A methionine on a loop, set between a glycine and a proline, lies at the middle of the site we are studying. The target is a bacterial metal-binding protein, and the binder is a helical minibinder of 92 residues. Everything said here about structures and binding comes from a structure prediction model, not from laboratory experiments.

The target sequence: MPDTSSAAGPQMTVYRSTSCGCCTQWGAHIASAGFRIDDHVTEDMNDVKQEHGVSSQQASCHTADVEGFVIEGHVPASAIQRLLRERPNIRGLAVPGMPMSSPGMEVPGVEAEPFEVLAINHDGTTSVFARY

The starting binder: DQYMENFMRDARRMERAMDRLMEEGNVKALVELFPKHSEALFEMLRRMYKYYLGQGEGSPDFKRFKRVEREFMRRLRKLYRRMVRFVKRALQ

Folding the sequences together gives this model.
């Protein structure tokens, strides 16, 4: 009998508004990579972002937390997996806005445009964590 | 202001992507994806409204935001009208 005790992937708490359809698409991408999604619908997203240290410059449609790291926006699962492996001393990751080629925003027939995943440092500055 | 610039860039990209779907005749993707992308932009716009309102209705940033909001709504109405015509034609 194969081991049926699923090694559940890291749990991720996702904060979003009720009307955020792109969050659902991103959530599916994250879940397919093995993350367990704890979905929190709220009308106070600006408060959530403030509490998680997300500036307006970094802001996207949703904010998530995984193992104490902030995940802002449509961050690819591979970047999050690298974050959890390396555990740098940072606040978290951000993909500001909603770049068209980021997970959950794809449109068939449209050329993918590169985008950056930013590391959010504890002092609020950013640096490039990964490029896609 | 990066917050407004990010929004304007994303809105223009969404507009171009939907136009591309219409040019290619991809009715199925257009009908599926336009609501999702437009809802995402509306959500960002609502949060931007609260953010800039917190600076005061008379502030330069709030006034600039209102101009961005008006331009977005104007472009979205035009895009929506193009989409309706396109879908009607495709269903003939």
């Amino acid at each position: 009998m194969p081991d049926t005790s699923s090694a559940a992937g890291p749990q991720m708490t996702v904060y979003r508004s009720t009307s955020c359809g792109c969050c659902t698409q991103w959530g599916a991408h994250i879940a397919s990579a093995g993350f367990r999604i704890d979905d929190h619908v709220t009308e106070d997203m600006n408060d959530v972002k403030q509490e998680h240290g997300v500036s307006s410059q970094q802001a996207s449609c949703h904010t998530a937390d995984v193992e104490g790291f902030v995940i802002e926006g449509h961050v690819p699962a591979s970047a999050i997996q690298r974050l959890l492996r390396e555990r740098p001393n940072i606040r978290g990751l951000a993909v500001p806005g909603m770049p068209m080629s980021s997970p959950g925003m794809e449109v068939p027939g449209v050329e993918a445009e590169p985008f950056e995943v930013l590391a959010i440092n504890h002092d609020g500055t950013t640096s490039v964590f990964a490029r896609y | 202001d990066q917050y407004m610039e990010n929004f304007m860039r994303d809105a223009r990209r969404m507009e171009r992507a939907m136009d591309r779907l219409m040019e290619e005749g991809n009715v199925k993707a257009l009908v599926e994806l336009f609501p999702k992308h437009s809802e995402a932009l509306f959500e960002m716009l609502r949060r931007m409204y609260k953010y800039y309102l917190g600076q005061g209705e008379g502030s330069p940033d709030f006034k600039r935001f209102k101009r961005v909001e008006r331009e977005f709504m104007r472009r979205l109405r035009k895009l929506y009208r193009r989409m309706v015509r396109f879908v009607k034609r495709a269903l003939q």

The central methionine is target M98, and its loop continues through M100, M105, V107 and V110. The binder lays its first two helices across this loop and reaches a neighboring region around target N46, S56 and C61. Each variant is compared with the parent sequence, meaning the best design so far.

We begin with Y3->Q + K36->E. Binder Y3 rests on target S56 and A59, while K36 only grazes C22 and Q25. The pair is predicted to stabilize the complex and enters the parent sequence. Q3 keeps the S56 contact, and E36 hydrogen bonds to target Q25, although binder N6 and R47 lose bonds to the target backbone. Polar side chains plausibly suit these polar neighbors, but neither substitution can be credited alone.

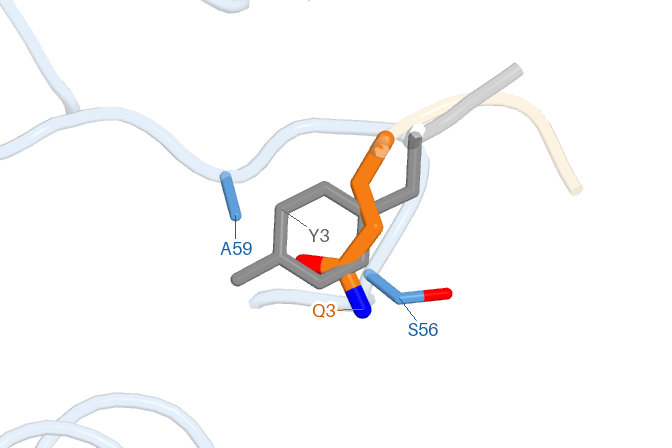
Y3->Q beside target S56 and A59, with the old side chain in gray, the new one in orange and target residues in blue. Dashes in these pictures mark polar contacts in a single prediction; the text follows the consensus of the predictions, so the two can differ.

In R9->S, the original arginine of helix 1 lightly brushes target P96. This variant scores below the parent sequence. Serine has no lasting contact with the target, so the reach of the longer side chain may be useful here.

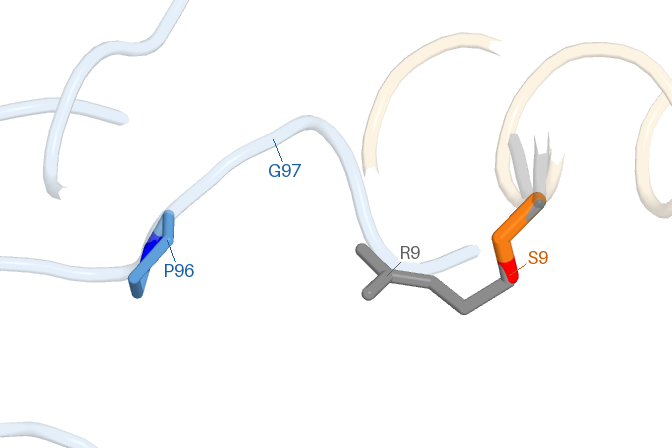
R9->S with target P96 and G97.

Consider D10->R + R20->G. Binder D10 lies against target M98 and hydrogen bonds to its backbone, and R20 leans on V110. By the model, this variant is much less likely to bind, and it cannot be placed reliably on the target. Arginine cannot accept a hydrogen bond as aspartate does, while glycine removes a side chain and tends to weaken helices. Either could be responsible.

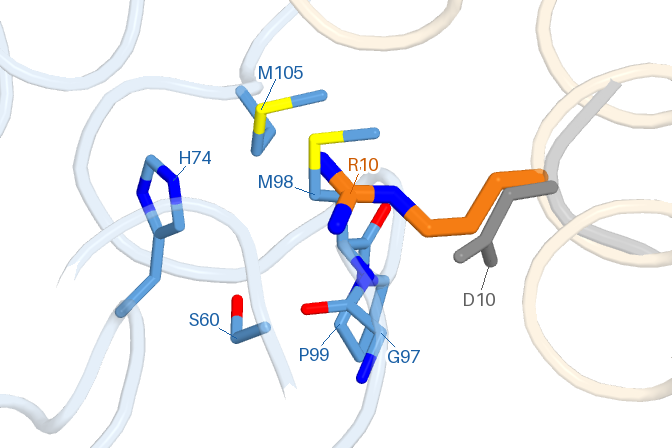
D10->R, overlaid on the parent pose, near target G97, M98 and P99.

The variant L21->M + L33->A + E36->D + K50->M spans both contact helices. L21 touches target V107, L33 touches V107 and P108, E36 bonds to Q25, and K50 bonds to the backbone of target E43. The result is far inferior by the score, with no trustworthy binding geometry. Lost nonpolar packing and disrupted hydrogen bonds are both plausible causes.

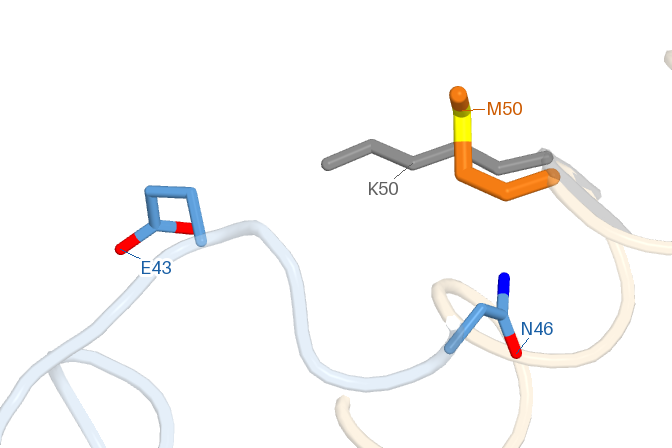
K50->M, overlaid on the parent pose, with target E43 and N46.

Q3->L replaces the glutamine that sits against target S56. It is predicted to destabilize the complex substantially. Leucine still touches S56, but along helix 2, M44 loses target C61, and R47 and K50 each lose a backbone-mediated hydrogen bond. New contacts also form, including a salt bridge from binder R16 to target E113. The local packing does not explain so large an effect.

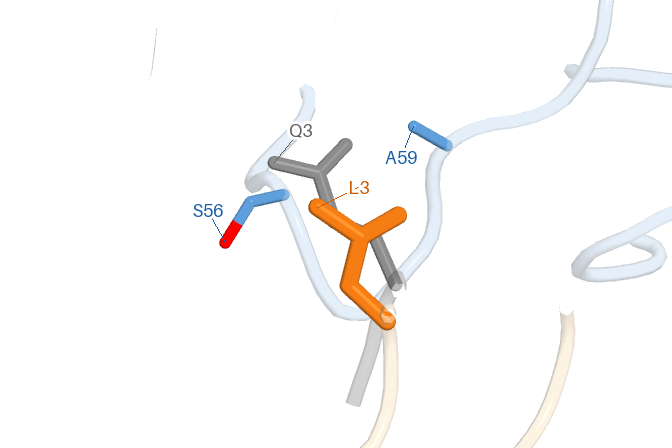
Q3->L with target S56 and A59.

Now take R47->Q. This helix 2 arginine lies against target M45, N46 and K49 and hydrogen bonds to N46, with its positive charge near that of K49. The variant scores above the parent sequence and replaces it. Q47 keeps the M45 contact and the bond from its own backbone to N46, and adds hydrogen bonds to the backbone of target S60 and C61. A neutral amide probably helps by relieving repulsion while still supplying polar partners.

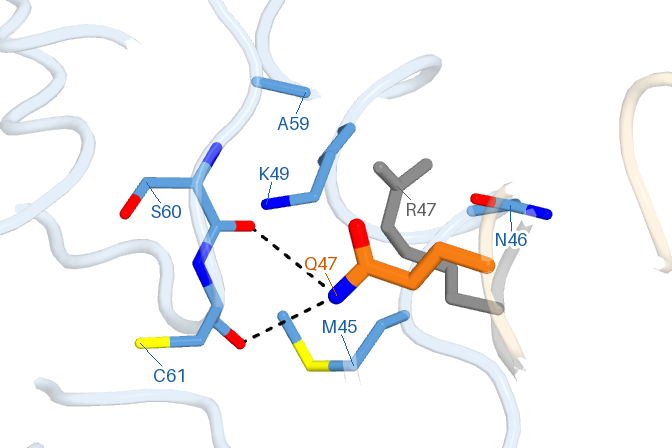
R47->Q among target M45, N46, K49, S60 and C61.

In Q3->L + D10->F + R46->Q + Q47->Y, the original residues are all polar. Q3 touches target S56, D10 bonds to the M98 backbone, binder R46 bonds to S19, and Q47 engages M45, N46, S60 and C61. The variant scores far below the parent sequence, and its placement is uncertain. Q3->L was costly alone, so we cannot judge the others, though phenylalanine cannot supply the side-chain hydrogen bond of D10.

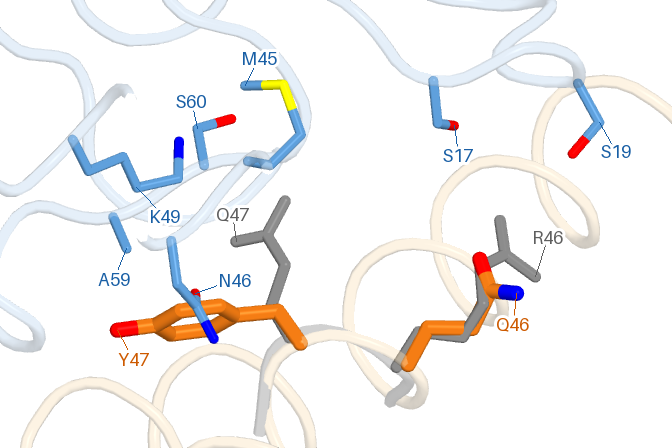
Q47->Y + R46->Q, overlaid on the parent pose, near target S19, M45, N46 and S60.

L21->F exchanges the helix 1 leucine resting on target V107 for an aromatic residue. Binding becomes much less likely, by the model. F21 reaches both V107 and V110, but binder A17 loses V107, R20 loses V110 and A29 loses P108. The ring seems to gain its contacts by displacing its neighbors. When judging a larger side chain, always check the residues around it.

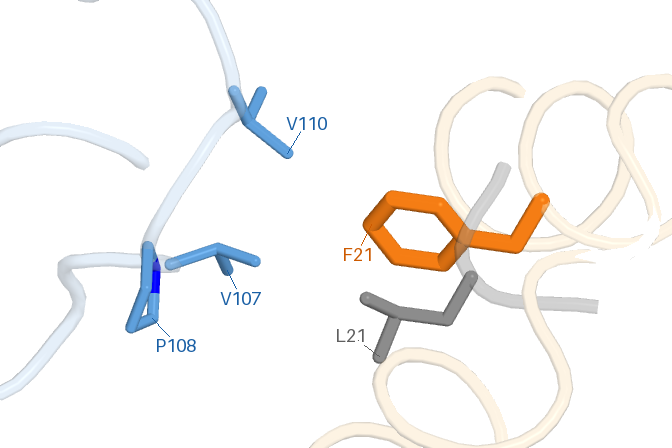
L21->F with target V107, P108 and V110.

Next comes R13->K + E24->K + A40->Y + F62->Y. R13 forms a salt bridge with target E113, E24 skims P108 and G109, A40 sits against C22 and M98, and F62, on helix 3, makes no sustained target contact. The set is predicted to destabilize the complex greatly. K13 preserves the salt bridge, while K24 and Y62 stay off the target. Y40 extends to C61 and bonds to the G97 backbone, but binder M44 loses M98 and Y51 loses S56. Crowding by Y40 is one possible cause.

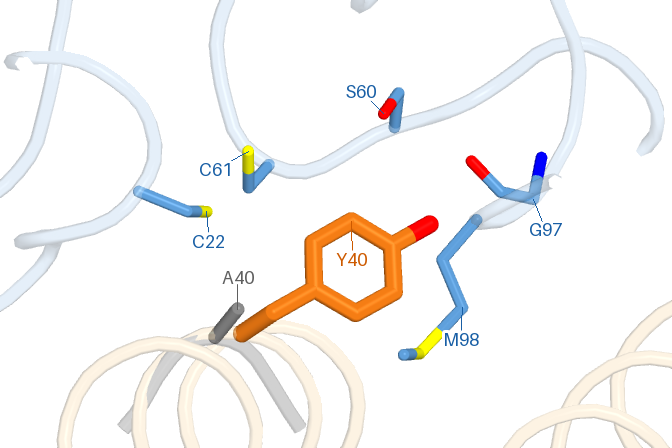
A40->Y among target C22, C61, G97 and M98.

R46->K alters the binder arginine that hydrogen bonds to target S19. It scores about level with the parent sequence, which stays unchanged. The lysine forms a salt bridge with target E43 instead, apparently trading one polar interaction for another of similar value.

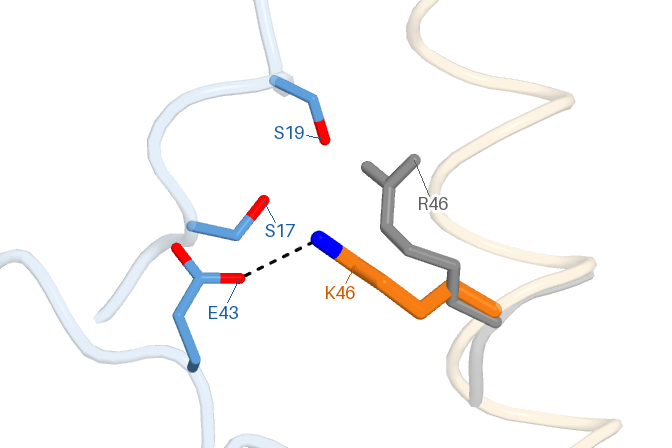
R46->K with target S17, S19 and E43.

With R9->K + L21->R + L33->K + E39->V, we change both leucines that rest on target V107, along with R9 and E39, which graze P96 and S19 respectively. This variant is markedly inferior by the score, and the model finds no dependable arrangement. Placing charges against a nonpolar valine is the likeliest problem, since they would give up water without gaining a partner, but the substitutions are not separated.

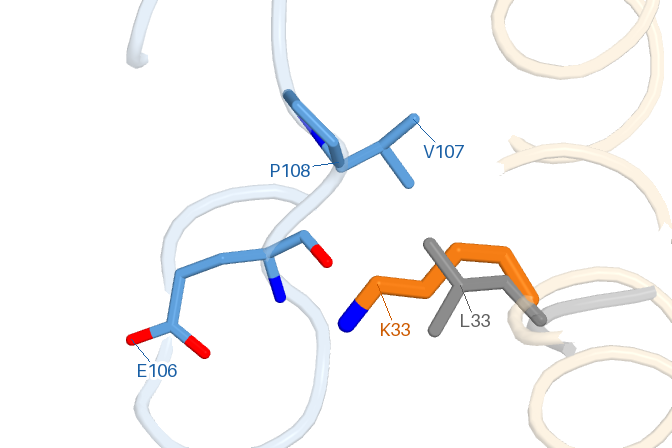
L33->K, overlaid on the parent pose, with target E106, V107 and P108.

In Q3->L + A17->Q, Q3 starts against target S56, and the small A17 against M100 and V107. The pair is much less likely to bind, by the model, which gives no reliable complex. Glutamine may be too large and polar for the space at position 17, but Q3->L already carries a heavy penalty of its own.

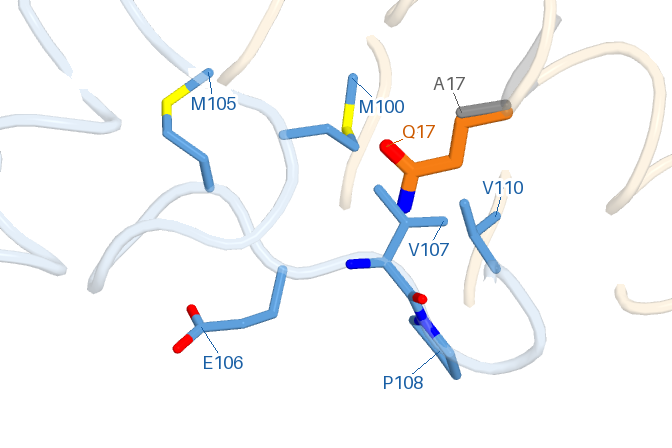
A17->Q, overlaid on the parent pose, near target M100, V107 and V110.

M44->Y changes a helix 2 methionine that touches target A59, S60, C61 and M98. It scores well below the parent sequence. Tyrosine contacts G97 and M98 but gives up the stretch from A59 to C61, and binder E43 also loses C61. A flexible methionine can probably follow both surfaces in a way that a rigid ring cannot.

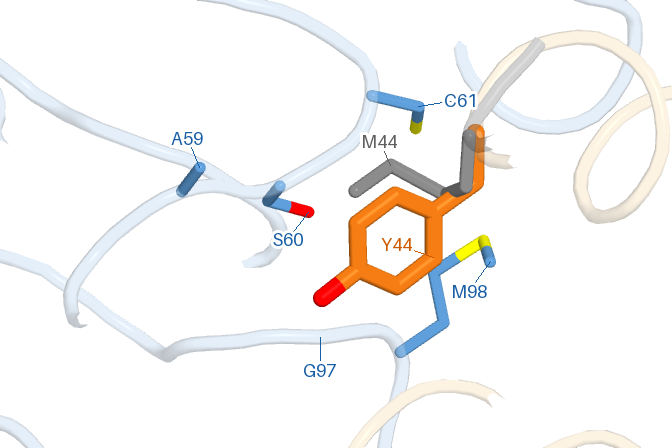
M44->Y with target A59, S60, C61, G97 and M98.

The substitutions Q2->H + R13->H + M14->R + E24->D all fall on helix 1. Q2 touches target Q57, R13 pairs with E113, M14 brushes M100, and E24 brushes P108 and G109. Together they are predicted to destabilize the complex severely. The binder shifts, none of the new residues holds a contact, and A17 loses M100. A charge at position 14, near that methionine, may contribute, though the cause is unresolved.

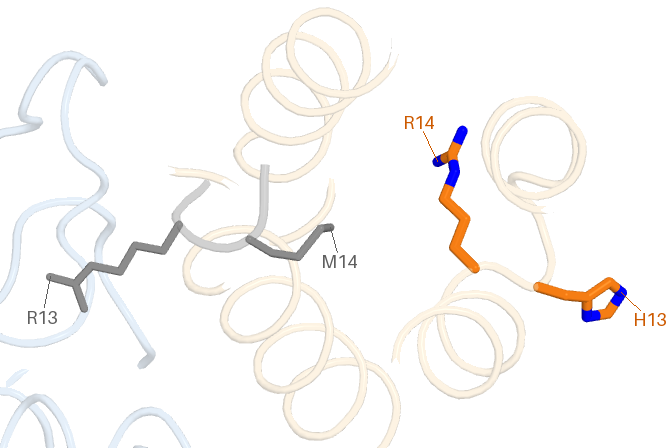
R13->H + M14->R, with the parent binder overlaid on the variant's pose and no target residue near enough to draw.

Now consider A40->Y + K50->Q, where A40 lies against target C22 and M98 and K50 bonds to the backbone of target E43. The variant is far inferior by the score. Y40 adds C61, G97 and a bond to the M98 backbone, while Q50 only skims N46. Binder M44 again loses M98. Seeing this in both Y40 variants suggests competition for space, although tyrosine is never tested alone here.

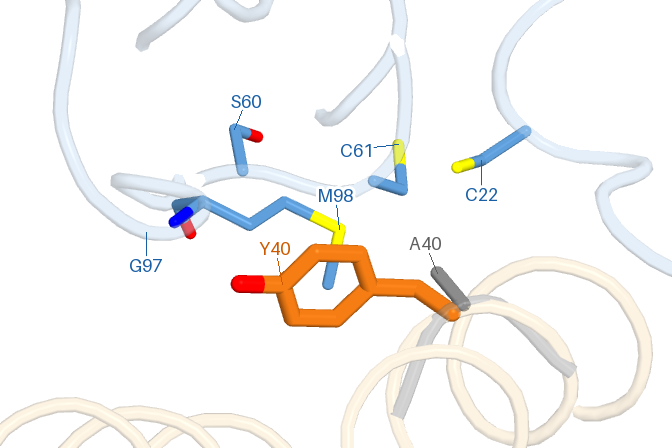
A40->Y with target C22, S60, C61, G97 and M98.

In R13->A + E32->K + E36->K + L41->M, R13 starts paired with target E113, and E32 has no regular target contact. E36 touches G21 and bonds to Q25, and L41 rests on M98. This variant is more likely to bind, by the model, and becomes the parent sequence. A13 packs against M100, binder R16 takes over the E113 salt bridge, R9 bonds to the P96 backbone and A17 reaches V110. K32 stays off the target, while K36 and M41 only graze Q25 and M98. Helix 1 may settle more closely with alanine at 13, but the gain belongs to the whole set.

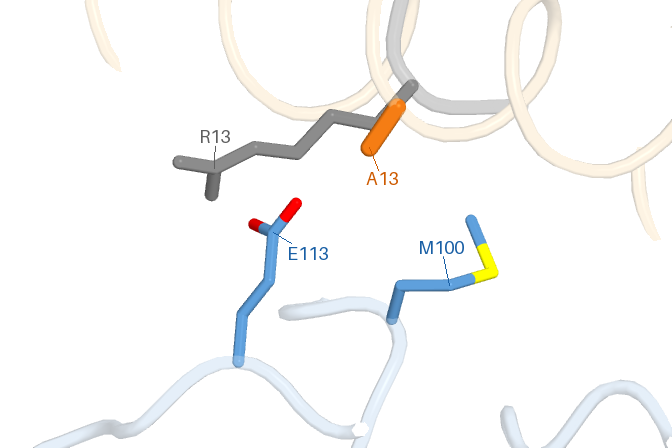
R13->A with target M100 and E113.

R46->K + R64->A changes a binder arginine that now only brushes target S17 and E43, and a helix 3 arginine with no persistent target contact. The variant is roughly equal by the score and is not kept. K46 again pairs with target E43, and A64 remains off the interface. Both positions appear tolerant of these changes.

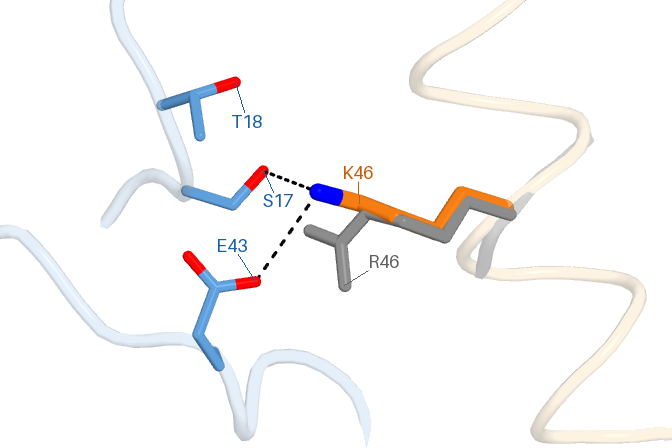
R46->K with target S17, T18 and E43.

E24->N removes the charge from a helix 1 residue that grazes target G109. It is predicted to leave the stability of the complex essentially unchanged, so the parent sequence stands. Asparagine makes the same faint contact, suggesting that this charge matters little.

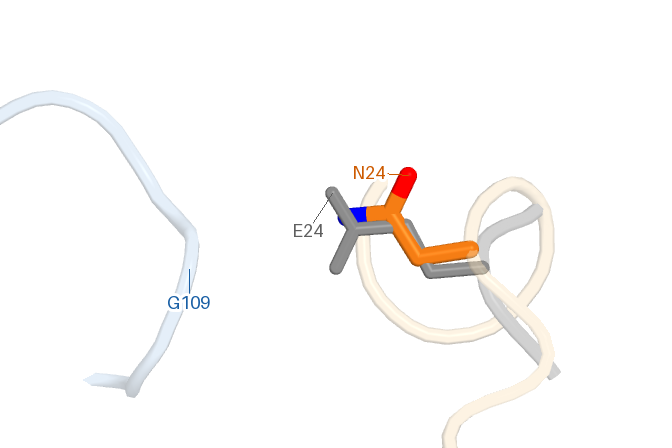
E24->N beside target G109.

The best design overall is the one produced by R13->A + E32->K + E36->K + L41->M. It differs from the start by Y3->Q + R13->A + E32->K + L41->M + R47->Q, since position 36 has returned to lysine. It scores far above the starting binder, and the model is confident in its interface.

The final binder: DQQMENFMRDARAMERAMDRLMEEGNVKALVKLFPKHSEAMFEMLRQMYKYYLGQGEGSPDFKRFKRVEREFMRRLRKLYRRMVRFVKRALQ

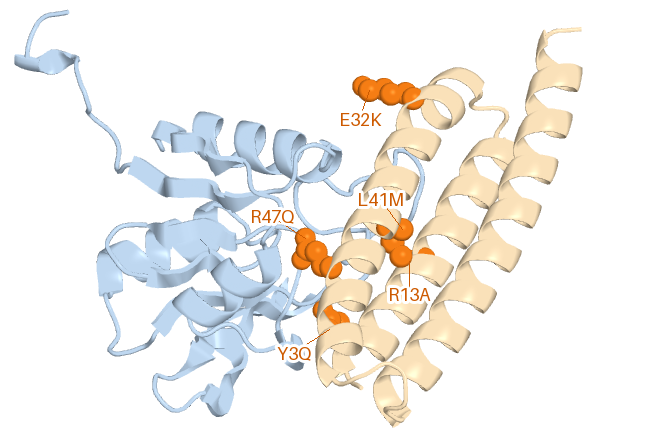
The final complex, with the target in pale blue, the binder in pale orange and side chains that differ from the start as orange spheres.

For this target, the predictions favor closely fitted nonpolar side chains along the methionine-rich loop. Binder A13 and A17 meet target M100, L21 and L33 cover V107, and H37 lies against M100 and M105. Around target M98, they favor a small A40 beside a flexible M44 that also reaches S60 and C61. The evidence is most direct for L21 and M44, which were changed singly.

The favored polar contacts often involve the target backbone: binder R9 to P96, D10 to M98, Q47 to C61 and K50 to E43. Position 47 does better with a neutral amide than with a positive charge near target K49, and position 3 with glutamine than with leucine. Target E113 keeps a positive partner in R16, while binder position 46 accepts arginine or lysine, and 24 accepts glutamate or asparagine.

The predictions argue against bulky aromatic replacements at 21 and 44 and, less directly, against tyrosine at 40 or charges facing target V107. An added contact is of little use if it costs the neighboring residues their fit.